# A minibinder for a GNAT family protein: notes on the interface

## The two chains

The target was a GNAT family protein from the Terrabacteria group, and the sequence used may be one domain of it. GNAT proteins typically transfer an acetyl group from acetyl-CoA to another molecule. The binder was a minibinder of 82 residues, built mostly from helices.

Target: MEQFKNMKIETLSQHNAEAIANDWHYEGVYSFYDMTEDPEDFEEIISPDLRGDRYFQVVNDDELTGYFCIEPLSARKAEIGLGLKPNLTGQGLGLSFLKLIEHFVLQHQKYQTLVLSVVAFNERAIKVYIKAGYVKVGTEMVASNNSEYEFILMEKNVSRQVDEMNH

Starting design: VRYVPPGSITPEQARELARAVAEDNLEDMYEAAESIRHKRGRKELRRGLVAIELSDDPEERERLRQELLRQIEEAGRPAEAR

No laboratory measurements stand behind this page: the structures and the effects on binding were all computed. Each mutant was built from the best design so far and compared with it. Both chains have residues with similar names, so residues of the target are always labelled as such.

## The site

The binder sat on two neighbouring parts of the target. One was a strongly acidic helical stretch with target residues E40, D41, E43, E44, D49 and L50. The other was a strand with target residues E71, P72, L73 and S74, running into A75 in the loop that follows. Target R54 was a lone positive charge nearby.

Most of the starting contacts came from helix 3 of the binder. Near its beginning, K39, R40, K43 and R47 formed salt bridges with the target's acidic residues. Further along, R46, V50, E53 and L54 lay against the strand and target A75. Y30 on helix 2 touched target S74, and Y3 in the N-terminal loop touched target L50.

## Helix 3 across the acidic patch and the strand

The first mutant was K43N/E74V. K43, on helix 3, formed a salt bridge with target E44 and rested against target E71. E74, on helix 4, had no steady contact with the target. Predicted binding was improved, and K43N/E74V became the best design so far. N43 still rested against target E71 but no longer had the salt bridge. Elsewhere, R40 switched its salt bridge from target E44 to target E43, and R47 lost its bridge to target E44. The net loss of salt bridges does not explain the gain, and the two mutations were not separated.

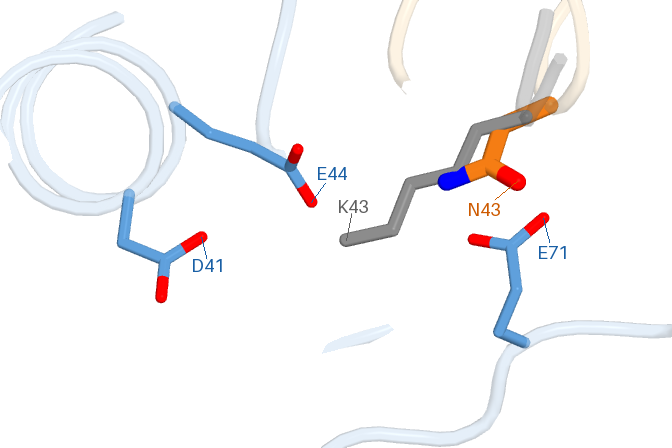
Close-up of K43N, with the old side chain in gray, the new one in orange and target residues D41, E44 and E71 in blue. In every panel, a dashed line is a polar contact in that particular model; the text goes by what most predictions agree on, which may be fewer bonds.

The next mutant, Y30H/R46F/L54E, altered three residues that touched the strand side of the site. Y30 lay against target S74, R46 against target L73 and L54 against target A75. The mutant was predicted to destabilize the complex strongly, so the best design so far was kept. The binder could no longer be placed with confidence, which leaves no new contacts to compare. L54E put a charge where a nonpolar side chain had met a nonpolar alanine, and this may have contributed, but the share of each mutation is unknown.

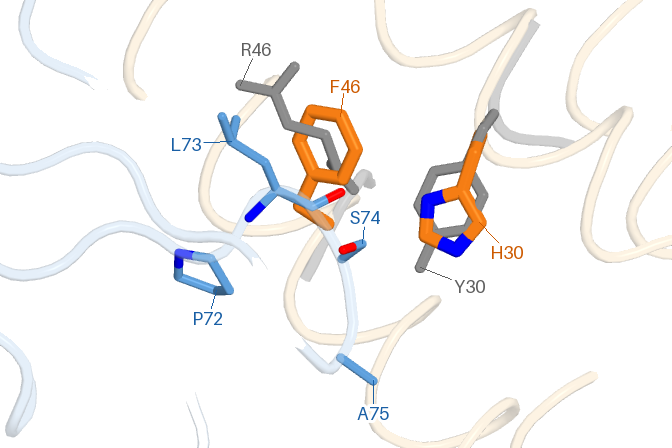
Close-up of Y30H and R46F with target residues P72, L73, S74 and A75.

R40L/N43D returned to the acidic patch. R40 held target E43 through a salt bridge, and its backbone hydrogen-bonded to target E40. N43 lay against target E71. This mutant came out far behind in the prediction and was not carried forward. Its position on the target was too uncertain for contacts to be read. Together the mutations removed a positive charge and added a negative one beside an acidic surface, so charge repulsion is a likely reason.

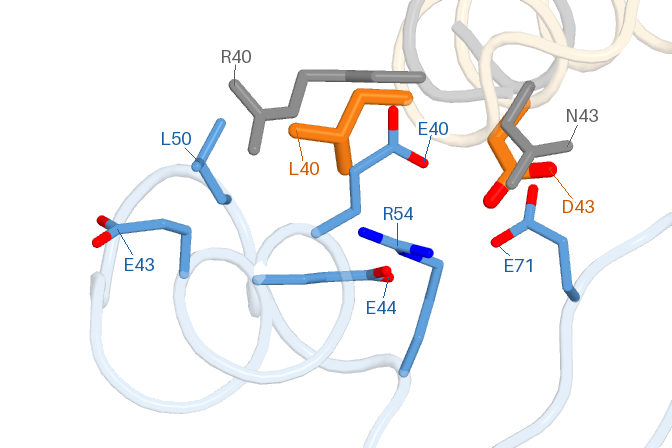
Close-up of R40L and N43D with target residues E40, E43, E44, L50, R54 and E71.

E53P/L54K changed two neighbours near the end of helix 3. The side chain of E53 hydrogen-bonded to the backbone of target A75 and also rested against that residue, which L54 touched as well. Predicted binding was sharply reduced, and the earlier design remained the reference. Again the model gave no dependable placement. Proline fits poorly inside a helix and cannot supply the polar side chain that E53 had offered, which may account for part of the loss. L54K changed at the same time, so the cause remains open.

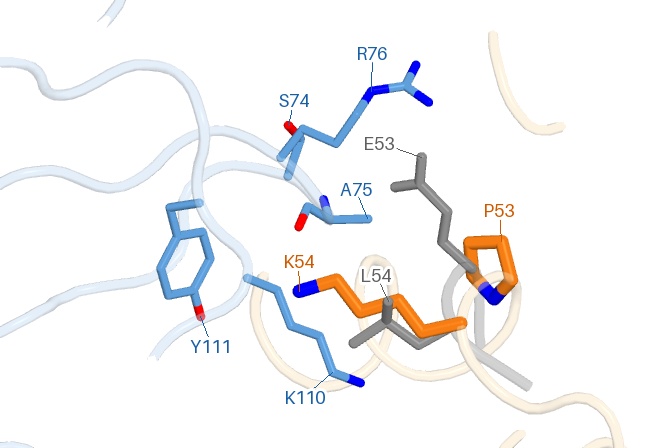
Close-up of E53P and L54K, laid onto the earlier design's pose, with target residues S74, A75, R76, K110 and Y111.

## Helix 3 away from the contacts, and its far end

G41A/E44M changed two helix 3 residues that had no steady contact with the target. The binder's own E44 should not be confused with target E44. The mutant was predicted to stabilize the complex and became the best design so far. A41 and M44 made no steady contact either, so the interface does not account for the improvement. Alanine generally suits a helix better than glycine, which may have helped the binder hold its shape, but E44M was not tested apart from it.

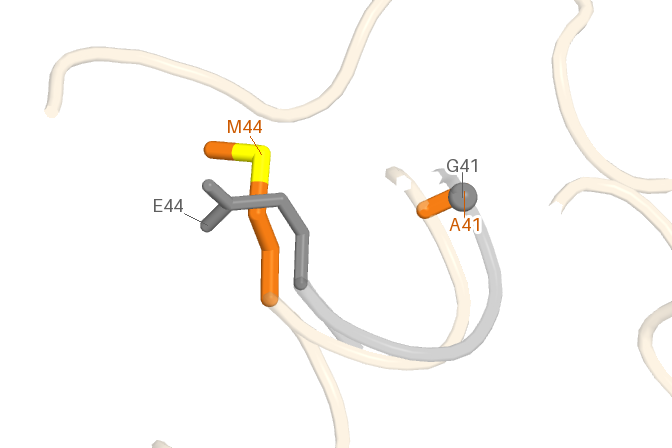
Close-up of G41A and E44M, where no target residue is close enough to be drawn.

V50L/E53M altered the part of helix 3 facing the strand. V50 rested against target P72 and S74, while E53 made its side-chain hydrogen bond to the backbone of target A75 and lay against the same residue. The complex was predicted to be strongly destabilized, and the mutant was set aside. The binder settled in a different pose, with L50 against target L73 and L153 and M53 only grazing target L153. Leucine is larger than valine, and methionine cannot replace the hydrogen bond of E53, so either change could have disturbed the original fit.

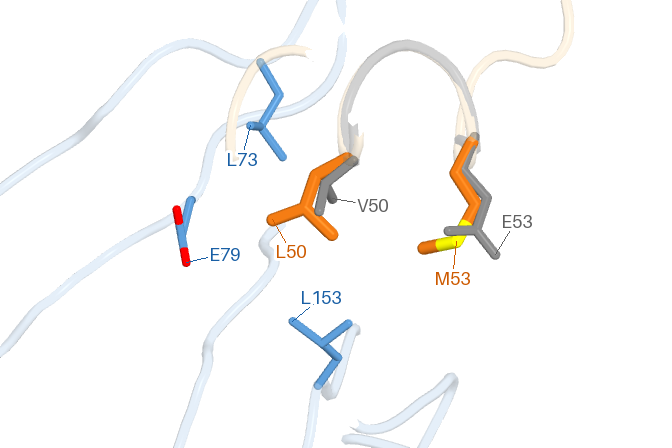
Close-up of V50L and E53M, with the old binder laid onto the new pose and target residues L73, E79 and L153.

## The middle of helix 3

In N43K/R47Y/L49A, N43 had been resting against target E71. R47 had a salt bridge to the same glutamate and lay against target R54 and P72, despite the like charge of target R54. L49 had no steady contact. The mutant fell far behind in the prediction, leaving the best design so far in place. No trustworthy pose emerged. Lysine at 43 had been present in the starting design, which was placed on the target, so its presence alone is not an obvious cause. The loss of the positive charge at R47, next to target E71, is a plausible one, though not an isolated one.

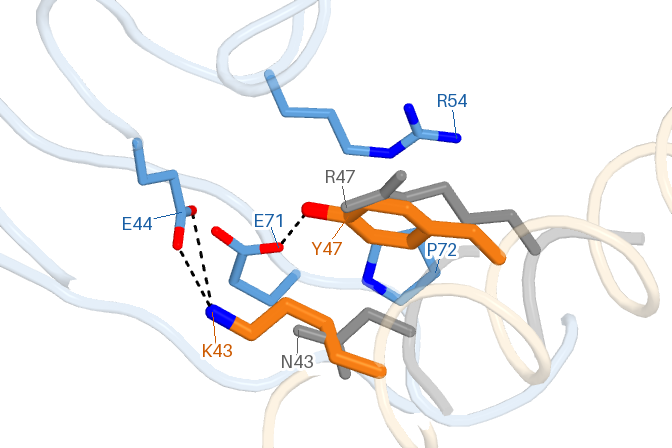
Close-up of N43K and R47Y with target residues E44, R54, E71 and P72.

## Helix 1, the loop before helix 3, and the charged face

A22R/R37K changed one residue on helix 1 and one in the loop before helix 3. Neither A22 nor R37 had a steady contact with the target. Predicted binding was essentially unchanged, and the mutant was not adopted. R22 and K37 also stayed clear of the target. This fits the position of both residues outside the interface, and R37K kept the positive charge as well.

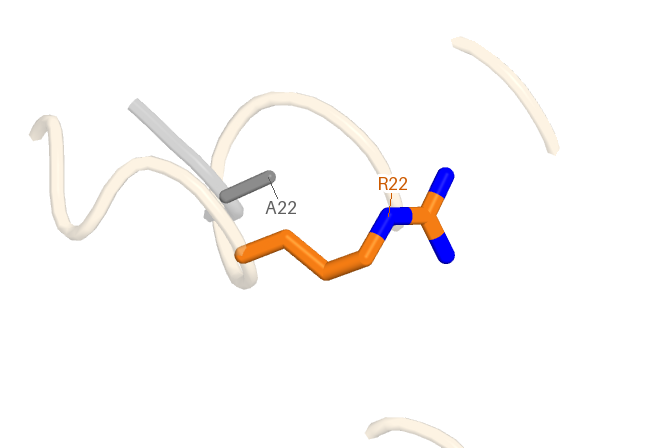
Close-up of A22R, where no target residue is close enough to be drawn.

N43E/R47D went back to the pair facing target E71. N43 rested against that glutamate, while R47 bridged to it and also touched target R54 and P72. A large loss of binding was predicted, and the best design so far did not change. The model did not settle on a credible arrangement. Both mutations introduced an acid beside target E71, so repulsion is the simplest explanation. An attraction to target R54, if there was one, did not compensate.

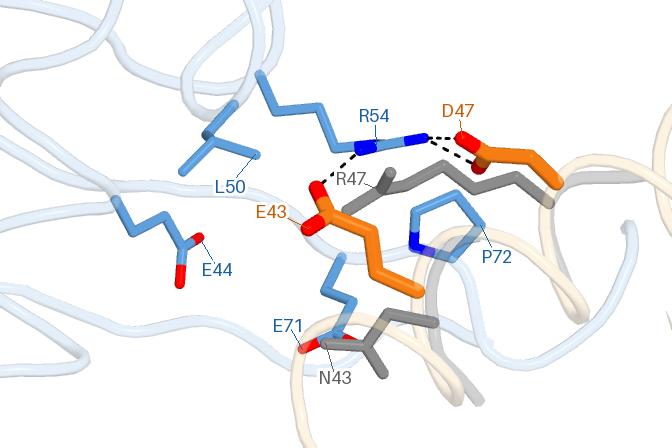
Close-up of N43E and R47D with target residues E44, L50, R54, E71 and P72.

K39R/R47E/L54W spread its changes along helix 3. K39 formed a salt bridge with target D41 and lay against target E40. R47 had its bridge to target E71 and its contacts with target R54 and P72, and L54 touched target A75. The prediction put this mutant far behind, and it was dropped. No reliable contacts could be assigned. K39R preserved the charge, whereas R47E reversed it next to target E71, which makes R47E a reasonable suspect. The larger, aromatic tryptophan at 54 could also have mattered.

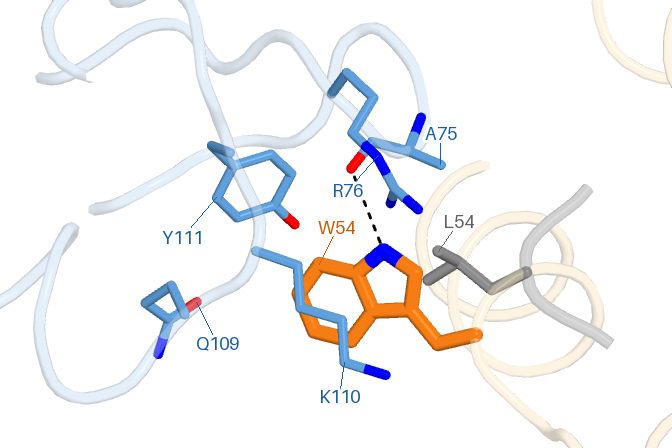
Close-up of L54W with target residues A75, R76, Q109, K110 and Y111.

K39R appeared again in K39R/R47M/E53K. The old K39 and R47 had the contacts just described, and E53 held the backbone of target A75 through its side chain. This complex, too, was predicted to be much less stable, and the mutant was not kept. The pose was again uncertain. Methionine at 47 is uncharged and cannot form a salt bridge with target E71, which probably hurt. The effects of K39R and E53K cannot be separated from it.

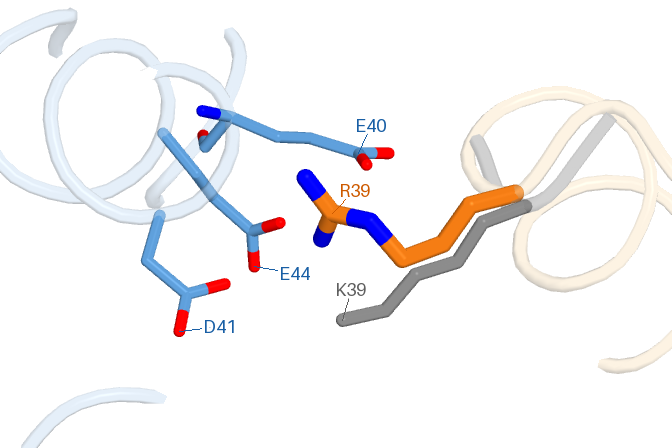
Close-up of K39R, laid onto the earlier design's pose, with target residues E40, D41 and E44.

R40A/R46H shortened two arginines. R40 had its salt bridge to target E43 and lay against target L50, while R46 rested against target L73. Predicted binding was strongly reduced, so the earlier design stood. The binder lost its well-defined position in the model. Alanine at 40 is too small and has no charge with which to make the contacts of arginine, a likely part of the loss. The contribution of R46H is unknown.

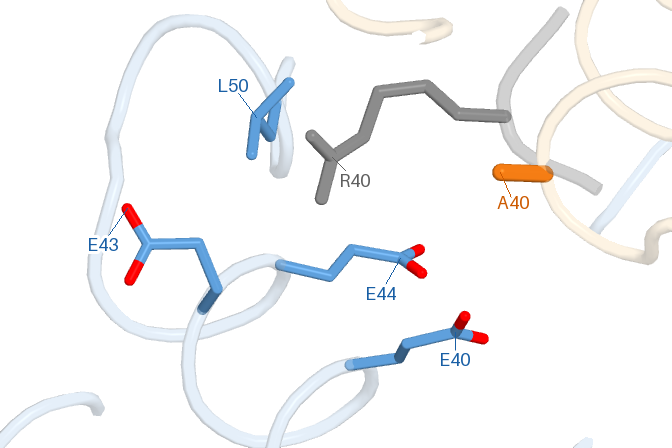
Close-up of R40A with target residues E40, E43, E44 and L50.

## The N-terminal loop and the outer positions

A22R/L49A/D56S combined changes on helix 1, on helix 3 and in the loop after helix 3. None of the three original residues had a steady contact with the target. The mutant came out ahead in the prediction and became the best design so far. R22, A49 and S56 made no steady contact either, so the contacts offer no explanation. A22R and L49A had each appeared in an earlier mutant with other partners, but neither had been tested alone.

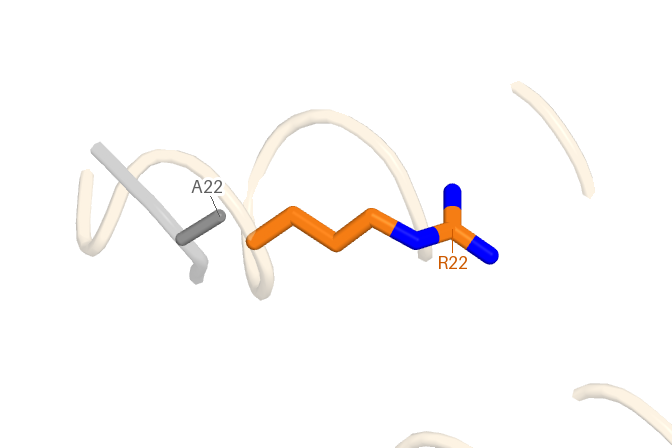
Close-up of A22R in the mutant that also carries L49A and D56S, where no target residue is close enough to be drawn.

R2H/K39M/R40E changed three basic residues near the acidic helix. R2, in the N-terminal loop, rested against target D49 and L50. K39 had a salt bridge to target D41. R40 had one to target E43, lay against target L50, and hydrogen-bonded through its side chain to the backbone of target E40. The mutant was predicted to destabilize the complex strongly and was rejected. H2 did hydrogen-bond to the backbone of target D49, but M39 only skimmed target E40, and the new glutamate at 40 had little contact with target L50. V50 gained a contact with target A75, while E53 lost its hydrogen bond there. The likely reason is the loss of positive charge facing an acidic surface.

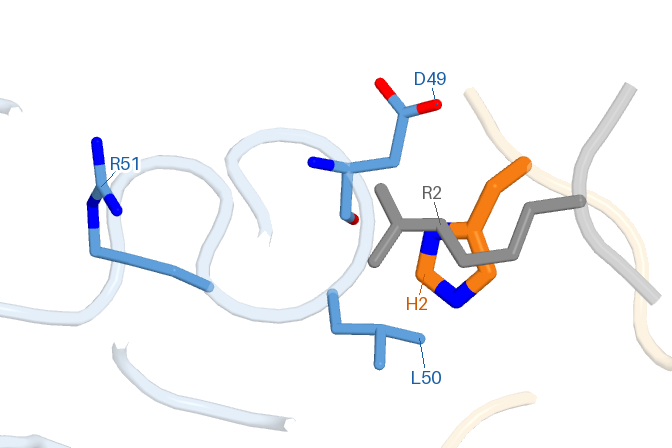
Close-up of R2H with target residues D49, L50 and R51.

Y3N/E73D/G76A changed the N-terminal loop and two positions on helix 4. Y3 had touched target L50 in the starting design but no longer had a steady contact, and E73 and G76 had none. Predicted binding was improved, and the mutant became the best design so far. N3, D73 and A76 made no steady contact themselves, but the neighbouring R2 gained a salt bridge with target E43. That extra charge pairing may have helped, although it is unclear which mutation brought it about.

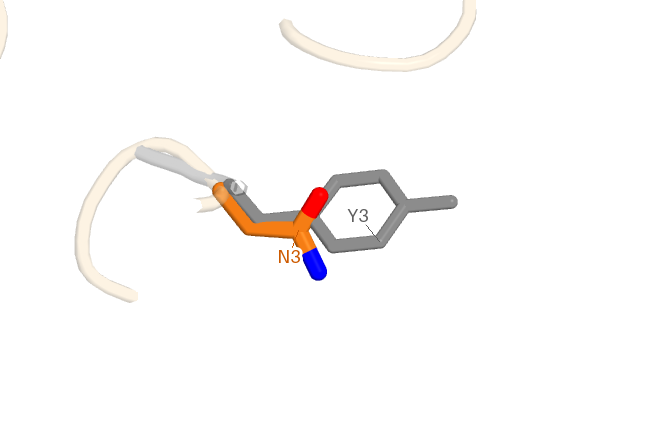
Close-up of Y3N, where no target residue is close enough to be drawn.

## The final design

Y3N/E73D/G76A, built on the earlier accepted mutations, was the best design overall. It was predicted to bind far better than the starting design, with a confident pose.

Final design: VRNVPPGSITPEQARELARAVREDNLEDMYEAAESIRHKRARNMLRRGAVAIELSSDPEERERLRQELLRQIDVAARPAEAR

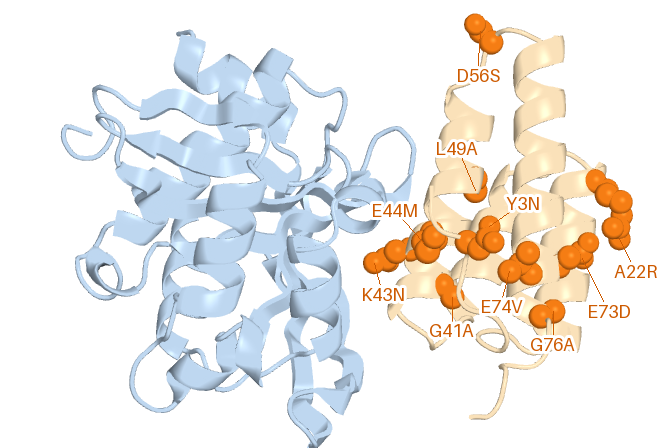
The whole final complex, with the target in pale blue, the binder in pale orange and the side chains that differ from the start as orange spheres.

## What this target wants from a binder

The predictions favor a basic face against the acidic helix. In the final design, R2 paired with target E43 and D49, K39 with target D41, and R40 with target E43. Mutants that removed the charge at 40 all did far worse, always alongside other changes. Arginine at 39 remains unresolved because it was tried only with changes at 47.

Position 47 also seems to call for a basic residue, to meet target E71. Tyrosine, methionine, aspartate and glutamate there all came in mutants with large predicted losses. At 43, asparagine and lysine both appeared in confidently placed designs, whereas aspartate and glutamate appeared only in poor ones.

Along the strand, the predictions favor keeping Y30, R46 and a compact nonpolar V50. Near target A75, they favor a side chain at 53 that can hydrogen-bond to the target's backbone, as glutamate does, and a nonpolar leucine at 54. Changes at these positions were always combined, so their separate costs are unknown.

The things to avoid are acids facing the acidic helix or target E71, proline at 53, and several changes at once among the contact residues. Every predicted gain after the first mutant came from positions without steady contact of their own. Such positions look like the safer place to adjust the binder, even though the contacts rarely show why a change there helps.